# Mutational analysis of a nanobody directed at a Bacillales core-binding domain

The target was a core-binding (CB) domain-containing protein from Bacillales, possibly a single domain of it: MQKKSDFENWLNNSTSLSSSTISKYSGAINTMSKELSNYSYIEGSLYNLTDPGEIEGKLRKYLSIPEYCEKDRRGNRMYSNALKYYIAYSKELGSVLRNN

The starting binder was a 115-residue nanobody (VHH): QVQLQESGGGLVQAGGSLRLSCAVSGIDVSASNMYWYRQAPGKQRELVAIIFTFDLKNYADSAKGRFTISRDNTKNTVYLQMDNLKPEDTAVYYCNAKGGLRDYWGQGTQVTVSS

Predicted structure:
């Protein structure tokens, strides 16, 4: 929950996204975590990952699953965009920690 | 050593256009989140536009539809195309890179829009 809240705060402070979109993206990370965990592609939550390259690998695995690729397409890329923003966030984690 | 240097500011009449450049050395703009901010005299610095990795772009409400952020990875340079300029756009514009151990800022370029 703390990592989800930190991501939400970063989106709010660093982007022009609406509060509704921020909530959808932060929640989508939890949904994707459960879905990837069911395939044993991760253990626990994507929020536990901090390395941008590792997170990008999980994005590729998610979209390699036809059910989830179609879900993302039908949802106007909500899931892939959420994880892309999480990757952008992860690139700033060192900066965020220094500034806090 | 990371350096950001803005250029392209100047005096322009309302309705005109300017293209700002931010030349970057010491980090790759393709792997960085890049920001444009502005600060008018007596006001707090405010966000104008962002380009994240994967070319995700965000704009402040005041910039939407008029400003376009972009980058050229071969020149390691970020741009802000500003169209239909208004006197309210008068400010010092700053380029900023976030990532790694610290935030990096340019020295700024003055944009002055006359009515």
């Amino acid at each position: 929950m703390q990592k989800k809240s930190d991501f939400e705060n970063w989106l709010n402070n660093s982007t022009s996204l609406s509060s509704s979109t921020i909530s959808k993206y932060s929640g989508a990370i939890n949904t994707m975590s459960k879905e990837l965990s069911n395939y044993s592609y991760i253990e626990g939550s994507l929020y536990n990952l901090t390395d941008p390259g590792e997170i990008e690998g999980k994005l590729r695995k998610y979209l390699s699953i036809p059910e989830y690729c179609e879900k993302d397409r039908r949802g106007n890329r909500m899931y892939s965009n959420a994880l892309k923003y999480y990757i952008a966030y992860s690139k700033e984690l060192g900066s965020v920690l220094r500034n806090n | 050593q990371v350096q950001l240097q803005e250029s392209g500011g100047g005096l322009v009449q309302a309705g005109g256009s300017l293209r700002l450049s931010c030349a970057v050395s010491g980090i790759d703009v393709s792997a960085s989140n890049m920001y444009w901010y502005r600060q008018a005299p007596g006001k707090q610095r405010e966000l104008v536009a962002i380009i994240f990795t994967f070319d995700l772009k965000n704009y402040a409400d005041s910039a939407k539809g008029r400003f376009t952020i972009s980058r050229d990875n071969t020149k390691n340079t970020v741009y802000l195309q500003m169209d239909n300029l208004k006197p309210e756009d008068t400010a010092v514009y700053y380029c900023n890179a976030k990532g790694g151990l610290r935030d990096y800022w340019g020295q700024g370029t003055q944009v002055t829009v006359s009515s």

Residues are numbered sequentially along each chain, without antibody-specific numbering. All structures were predicted, and every statement about binding rests on computed assessments of their interfaces, not on measurement.

The site was mostly helical. The binder's CDR2 covered target W10, E56, K84, Y85, I87 and A88 and reached the loop residues T15 and S16. CDR1 met target K91 and E92, while CDR3 lay along target E92, S95 and R98. Each mutant was compared with the template, the best design up to that point, and its mutations were carried forward only if it improved on that design.

1. The first mutant was N33L+N58D. In CDR1, N33 had hydrogen-bonded to target E92 and the backbone of A88; in CDR2, N58 had rested on target T15 and hydrogen-bonded to Y85. Predicted binding was far weaker, and no reliable binding arrangement emerged. Leucine has no hydrogen-bonding side chain, and aspartate trades an amide donor for a negative charge, so either mutation could have been responsible.

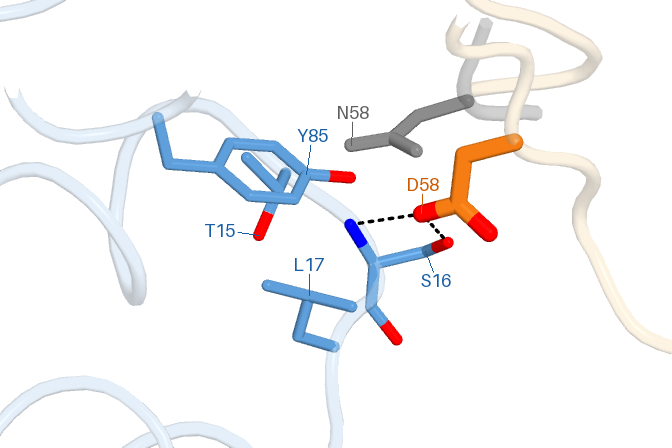
N58D near target T15, S16, L17 and Y85, with the old side chain in gray, the new one in orange and target residues in blue. The close-ups each come from a single predicted structure, whose polar contacts are dashed; the text goes by what most predictions agree on, which may be fewer bonds.

2. L56V shortened a CDR2 side chain that lay against target K84 and Y85. The mutant underperformed badly in silico. Valine touched both residues, and binder I50 reached target T15, but binder F54 lost target I87 and binder R102 lost target R98. The shorter, β-branched side chain may have altered how the binder sat.

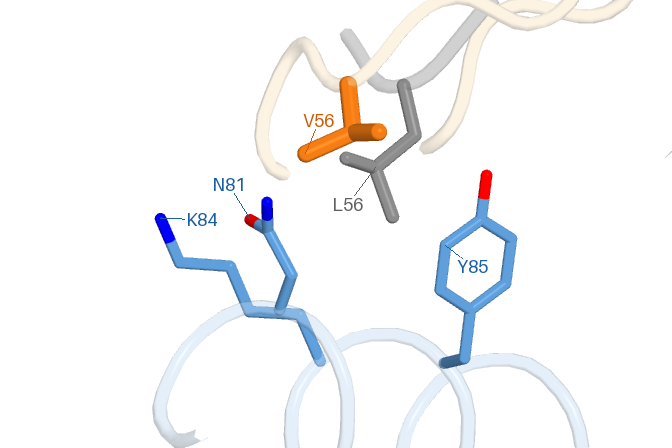
L56V beside target N81, K84 and Y85.

3. N58A removed the CDR2 amide that met target T15 and Y85. This mutant scored far below the template and could not be placed on the target with confidence. A methyl group offers no hydrogen bond and little surface, which suggested that the position needed one or both.

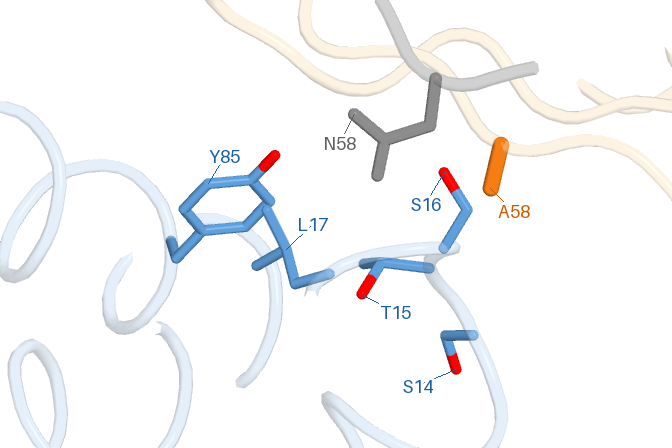
N58A with target S14, T15, S16, L17 and Y85.

4. In Y35K, lysine replaced the CDR1 tyrosine that hydrogen-bonded to target E92. Predicted binding fell sharply. The lysine formed a salt bridge with E92, but binder L101 and R102 lost their backbone hydrogen bonds to target R98. A flexible charged chain was apparently a poor substitute for a rigid ring, despite the complementary charge.

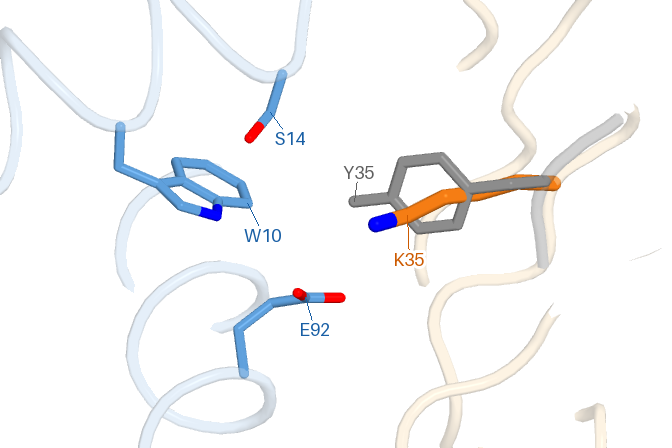
Y35K near target W10, S14 and E92.

5. N58Y put an aromatic ring where the CDR2 asparagine had contacted target T15 and Y85. It underperformed the template by a wide margin in silico, leaving the placement of the binder uncertain. Tyrosine can hydrogen-bond, but was probably too large for the space beside the target loop.

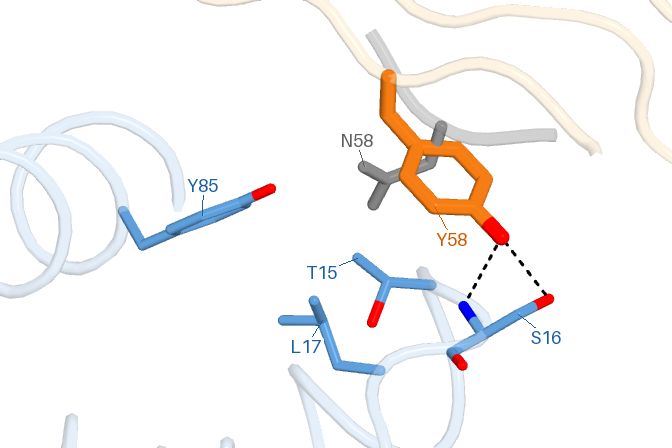
N58Y alongside target T15, S16, L17 and Y85.

6. Y35E exchanged the tyrosine bonded to target E92 for glutamate. Predicted binding was much weaker, and the model gave no dependable complex. The mutation removed the ring and its hydroxyl donor, and probably also set two carboxylates against each other.

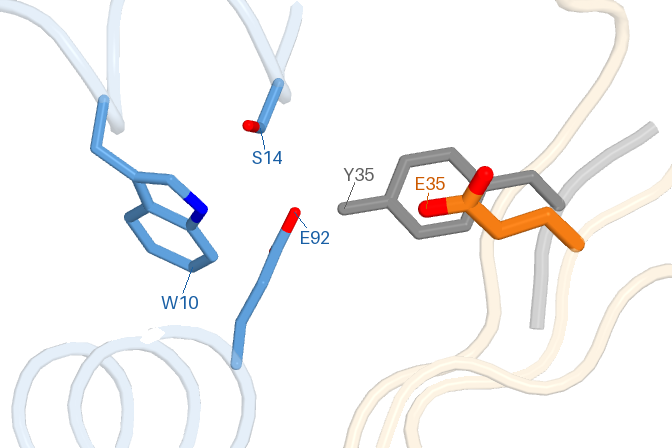
Y35E with target W10, S14 and E92.

7. A31D altered a CDR1 residue whose backbone hydrogen-bonded to target K91. The mutant outperformed the template in silico and replaced it. Aspartate formed a salt bridge with K91, a plausible source of the gain, although the backbone hydrogen bonds from binder L101 and R102 to target R98 disappeared.

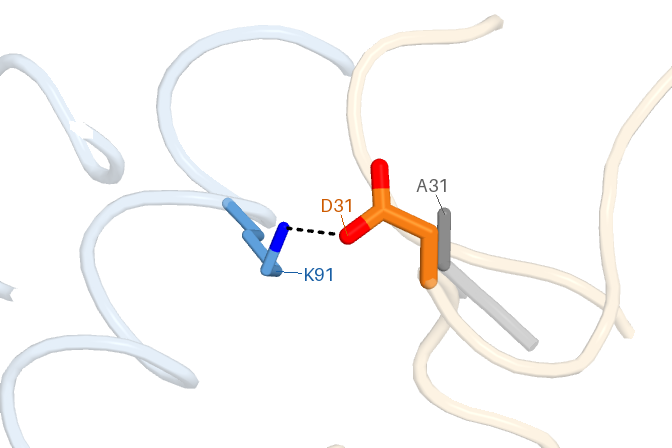
A31D next to target K91.

8. F54L removed the CDR2 ring that lay on target E56, K84 and I87. Predicted binding was essentially unchanged, and F54 was retained. Leucine kept K84 and I87 but not E56. Elsewhere, the backbone of binder Y59 bonded to target S16, while binder D31 lost its salt bridge. Aliphatic bulk seemed sufficient here, and that salt bridge was evidently not indispensable in the model.

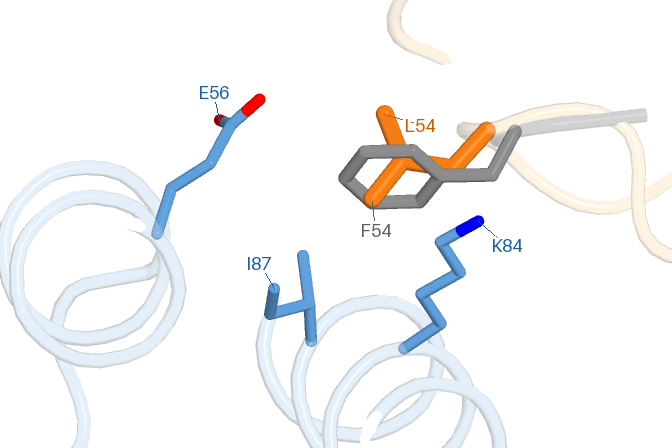
F54L among target E56, K84 and I87.

9. L56V was tested on the template carrying D31, again shortening the leucine against target K84 and Y85. The mutant scored well below the template. Valine preserved both contacts and binder L47 and I50 reached target T15, but binder N58 switched its hydrogen bond from target Y85 to S16, and binder Y35 no longer pressed against target E92. As before, the smaller residue appeared to disturb its neighbours.

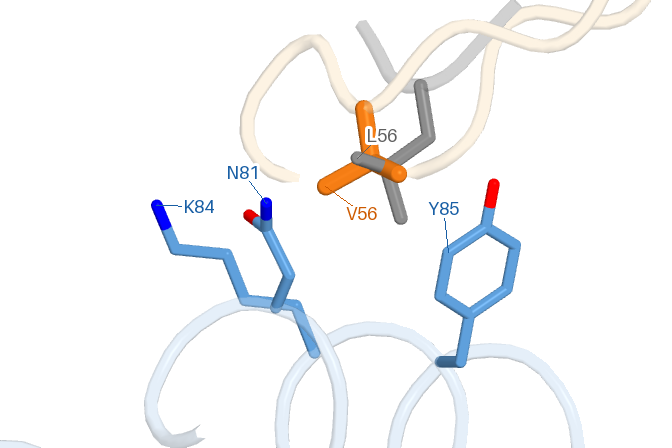
L56V with target N81, K84 and Y85.

10. K98R changed a binder CDR3 lysine that rested against target E92. The two designs were about level in silico, so lysine stayed. Arginine made the same contact, though binder Y35 lost its packing on E92 and binder G100 its backbone bond to target K91. Either long, basic side chain seemed acceptable beside the glutamate.

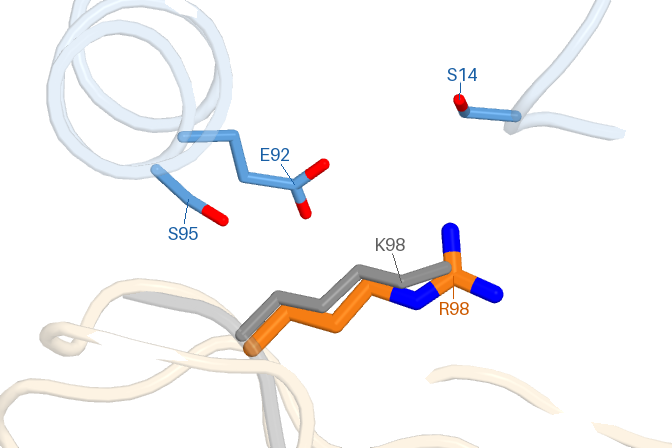
Binder K98R near target E92, S95 and S14.

11. T53V+L56V combined two CDR2 mutations, at a threonine touching target K91 and the leucine touching target K84 and Y85. Predicted binding was far weaker. V53 added a contact with target A88 and V56 kept the leucine's partners, while binder G100 lost its backbone bond to target K91. Since L56V alone had caused large losses, the result said little about T53V.

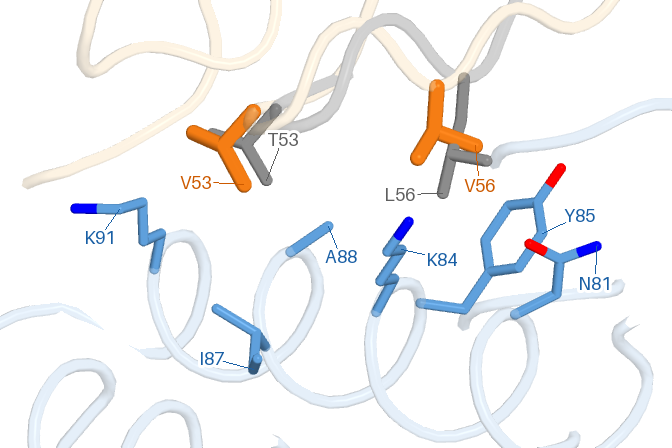
T53V+L56V with target N81, K84, Y85, I87, A88 and K91.

12. T53V+G100N paired the same valine with a CDR3 mutation. Both old residues had contacted target K91, T53 by packing and G100 through a backbone hydrogen bond. Predicted binding was stronger, and this mutant became the template. V53 lay on target A88 as well as K91, the backbones of binder G99, N100 and L101 bonded to target R98, and binder N58 gained a bond to target S16. Better nonpolar packing or a repositioned CDR3 could have explained the gain; this mutant did not separate them.

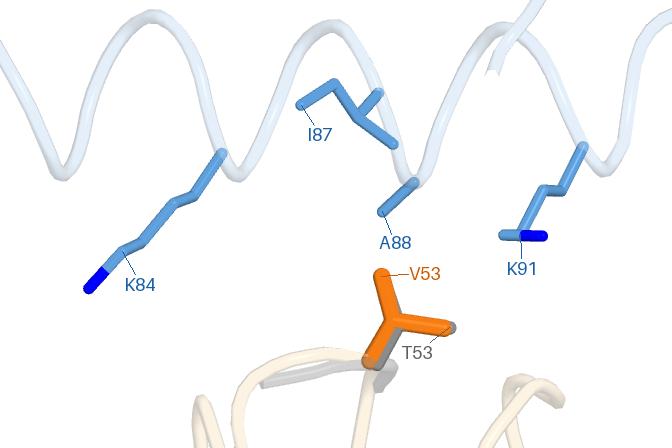
T53V facing target K84, I87, A88 and K91.

13. Y35N+N100H replaced the CDR1 tyrosine that bonded to and lay against target E92, together with the CDR3 residue whose backbone bonded to target R98. The pair scored far below the template. N35 made no persistent contact, and the H100 backbone bonded to target K91 and S95 instead. Losing the tyrosine was a likely cause, given the other mutants at position 35, but histidine may have contributed.

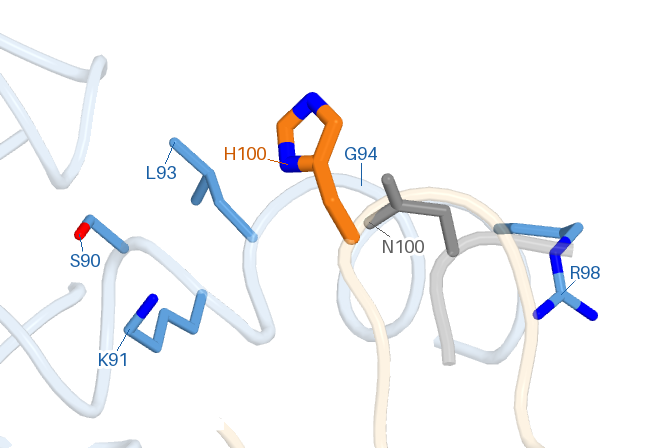
N100H near target S90, K91, L93, G94 and R98.

14. L101G removed the side chain of a CDR3 residue whose backbone bonded to target R98. The mutant underperformed in silico. The backbones of G101 and binder N100 now bonded to target E92 and K91, respectively, while binder N33 and Y35 lost their packing on E92 and binder G99 its bond to R98. Glycine's flexibility may have let the loop settle in a less favorable position.

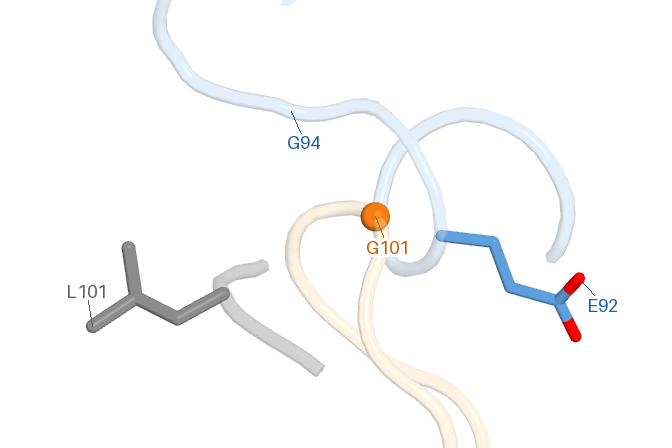
L101G near target E92 and G94, with the old binder superimposed on the new pose.

15. K98D reversed the charge of the binder lysine that lay against target E92 and S95. A large drop in predicted binding followed, and no convincing complex was obtained. Because arginine had been tolerated, repulsion from E92 or the loss of side-chain length seemed the likely cause.

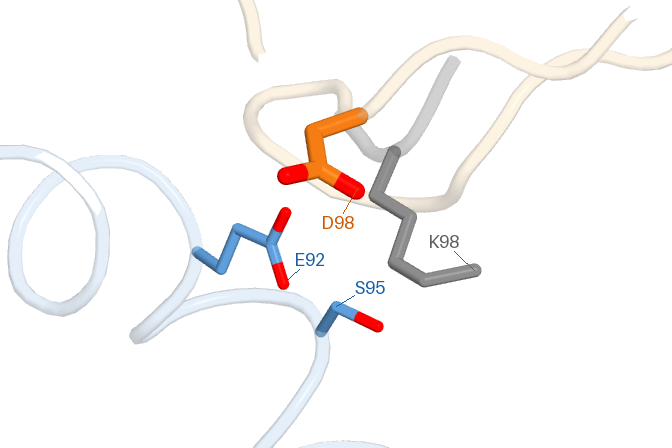
Binder K98D near target E92 and S95, with the mutant superimposed on the earlier design's pose.

16. N58T changed the CDR2 asparagine, which by then rested on target T15 and hydrogen-bonded to S16 and Y85. The mutant scored above the template and took its place. Threonine kept T15 and bonded to the backbone of target S14 instead, while binder L101 lost its bond to target R98. Considered with the alanine and tyrosine mutants, this suggested that the position suited a compact, neutral hydrogen-bonding residue, and that the bond to Y85 was replaceable.

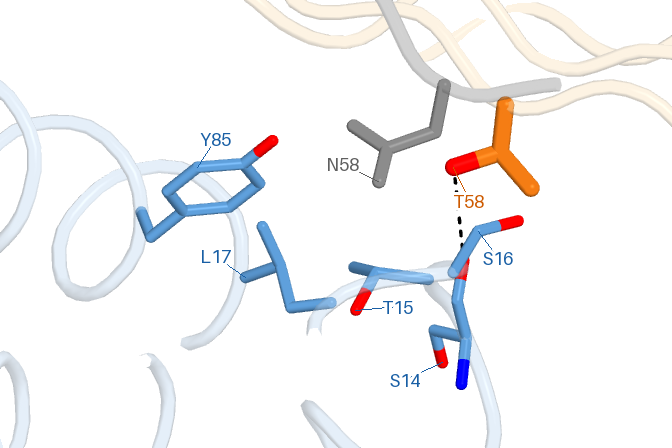
N58T beside target S14, T15, S16, L17 and Y85.

17. V53T restored the original CDR2 threonine where valine now contacted target I87, A88 and K91. Predicted binding was weaker, and valine was kept. Threonine touched only K91. The two residues have similar shapes, so the exchange of a methyl for a hydroxyl indicated a preference for nonpolar surface. This isolated a benefit of V53, while that of N100 remained unresolved.

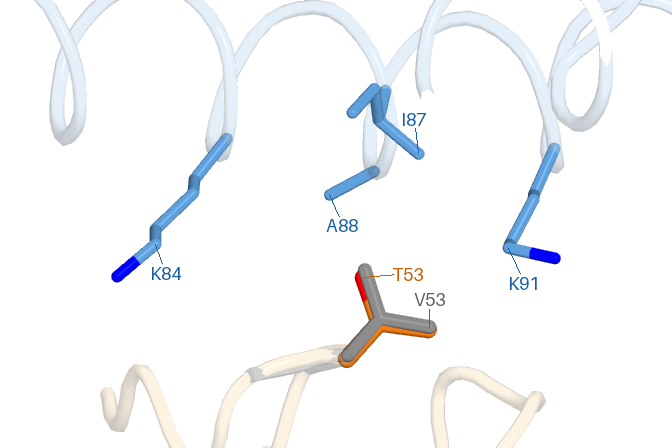
V53T facing target K84, I87, A88 and K91.

18. F52L+D103S altered the CDR2 ring spanning target W10, S14, T15, Y85 and A88, and the CDR3 aspartate that formed a salt bridge with target R98. The template outperformed this mutant in silico. L52 reached only Y85 and A88, and S103 had no lasting contact; smaller shifts occurred around target K91 and E92. Reduced packing and the missing charge pair were both plausible causes.

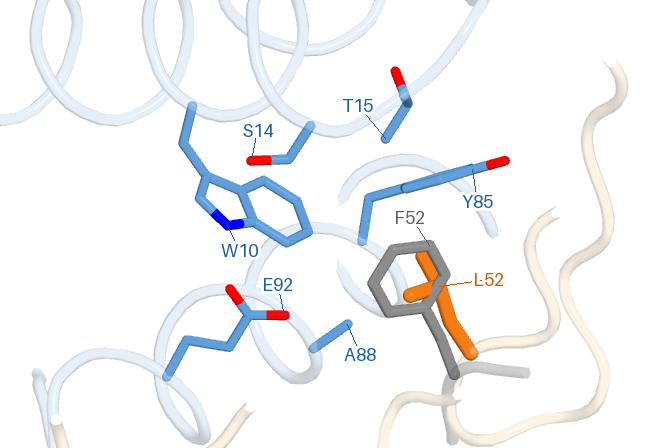
F52L with target W10, S14, T15, Y85, A88 and E92.

19. F54Y added a hydroxyl to the CDR2 ring lying on target E56, K84 and I87. Predicted binding barely changed, and the mutation was not adopted. Tyrosine touched target L59 in place of E56, and binder L101 regained its backbone bond to target R98. Like leucine, it kept K84 and I87, which seemed to be the contacts that mattered.

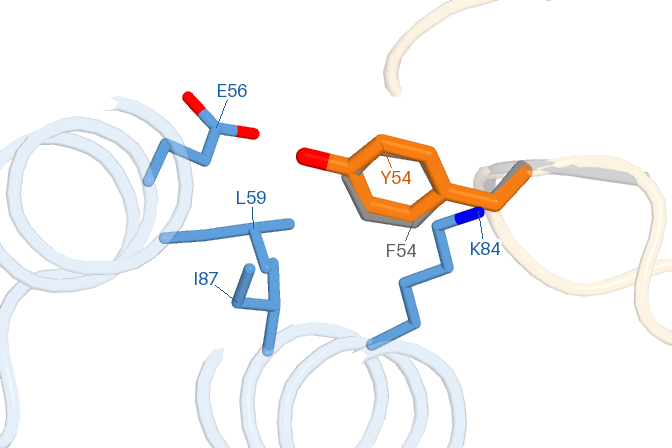
F54Y among target E56, L59, K84 and I87.

The best design was mutant 16, carrying A31D+T53V+N58T+G100N. Its interface was modelled with confidence, and its predicted binding was far stronger than that of the starting nanobody.

Its sequence was: QVQLQESGGGLVQAGGSLRLSCAVSGIDVSDSNMYWYRQAPGKQRELVAIIFVFDLKTYADSAKGRFTISRDNTKNTVYLQMDNLKPEDTAVYYCNAKGNLRDYWGQGTQVTVSS

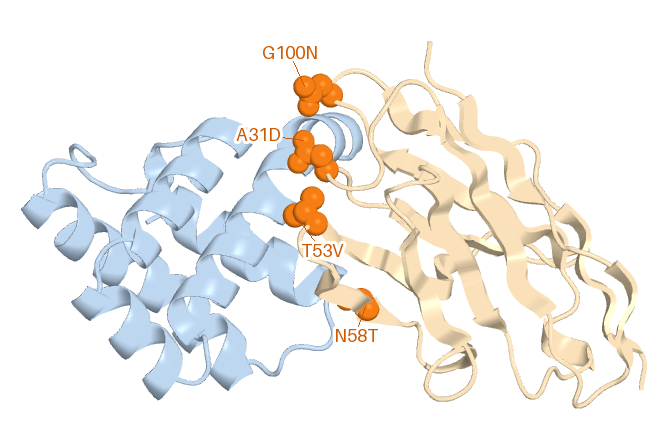
The final complex, with the target in pale blue, the binder in pale orange and side chains that differ from the start as orange spheres.

The predictions favored a nonpolar CDR2 surface over the target's helical face. Binder F52 spread from target W10 to A88, valine at binder position 53 covered target I87, A88 and K91, and leucine at binder position 56 lay on target K84 and Y85. Binder position 54 accepted phenylalanine, leucine or tyrosine. Beside target S14 and T15, binder position 58 called for a small, neutral hydrogen-bonding side chain, with threonine preferred to asparagine.

Around this surface, the predictions favored partners for three charged target residues. K91 was paired with binder D31, despite that aspartate's proximity to target E56. E92 was held by binder N33 and Y35, with lysine or arginine nearby at binder position 98. Target R98 was met by the CDR3 backbone and binder D103. The roles of binder N33, F52, N100 and D103 were less certain, since none was mutated alone.

The computed results argued against acidic residues near target E92, replacement of binder Y35, valine at binder position 56, alanine or tyrosine at 58, and glycine at 101. A new salt bridge or extra contacts did not ensure stronger predicted binding when the surrounding interface was disturbed.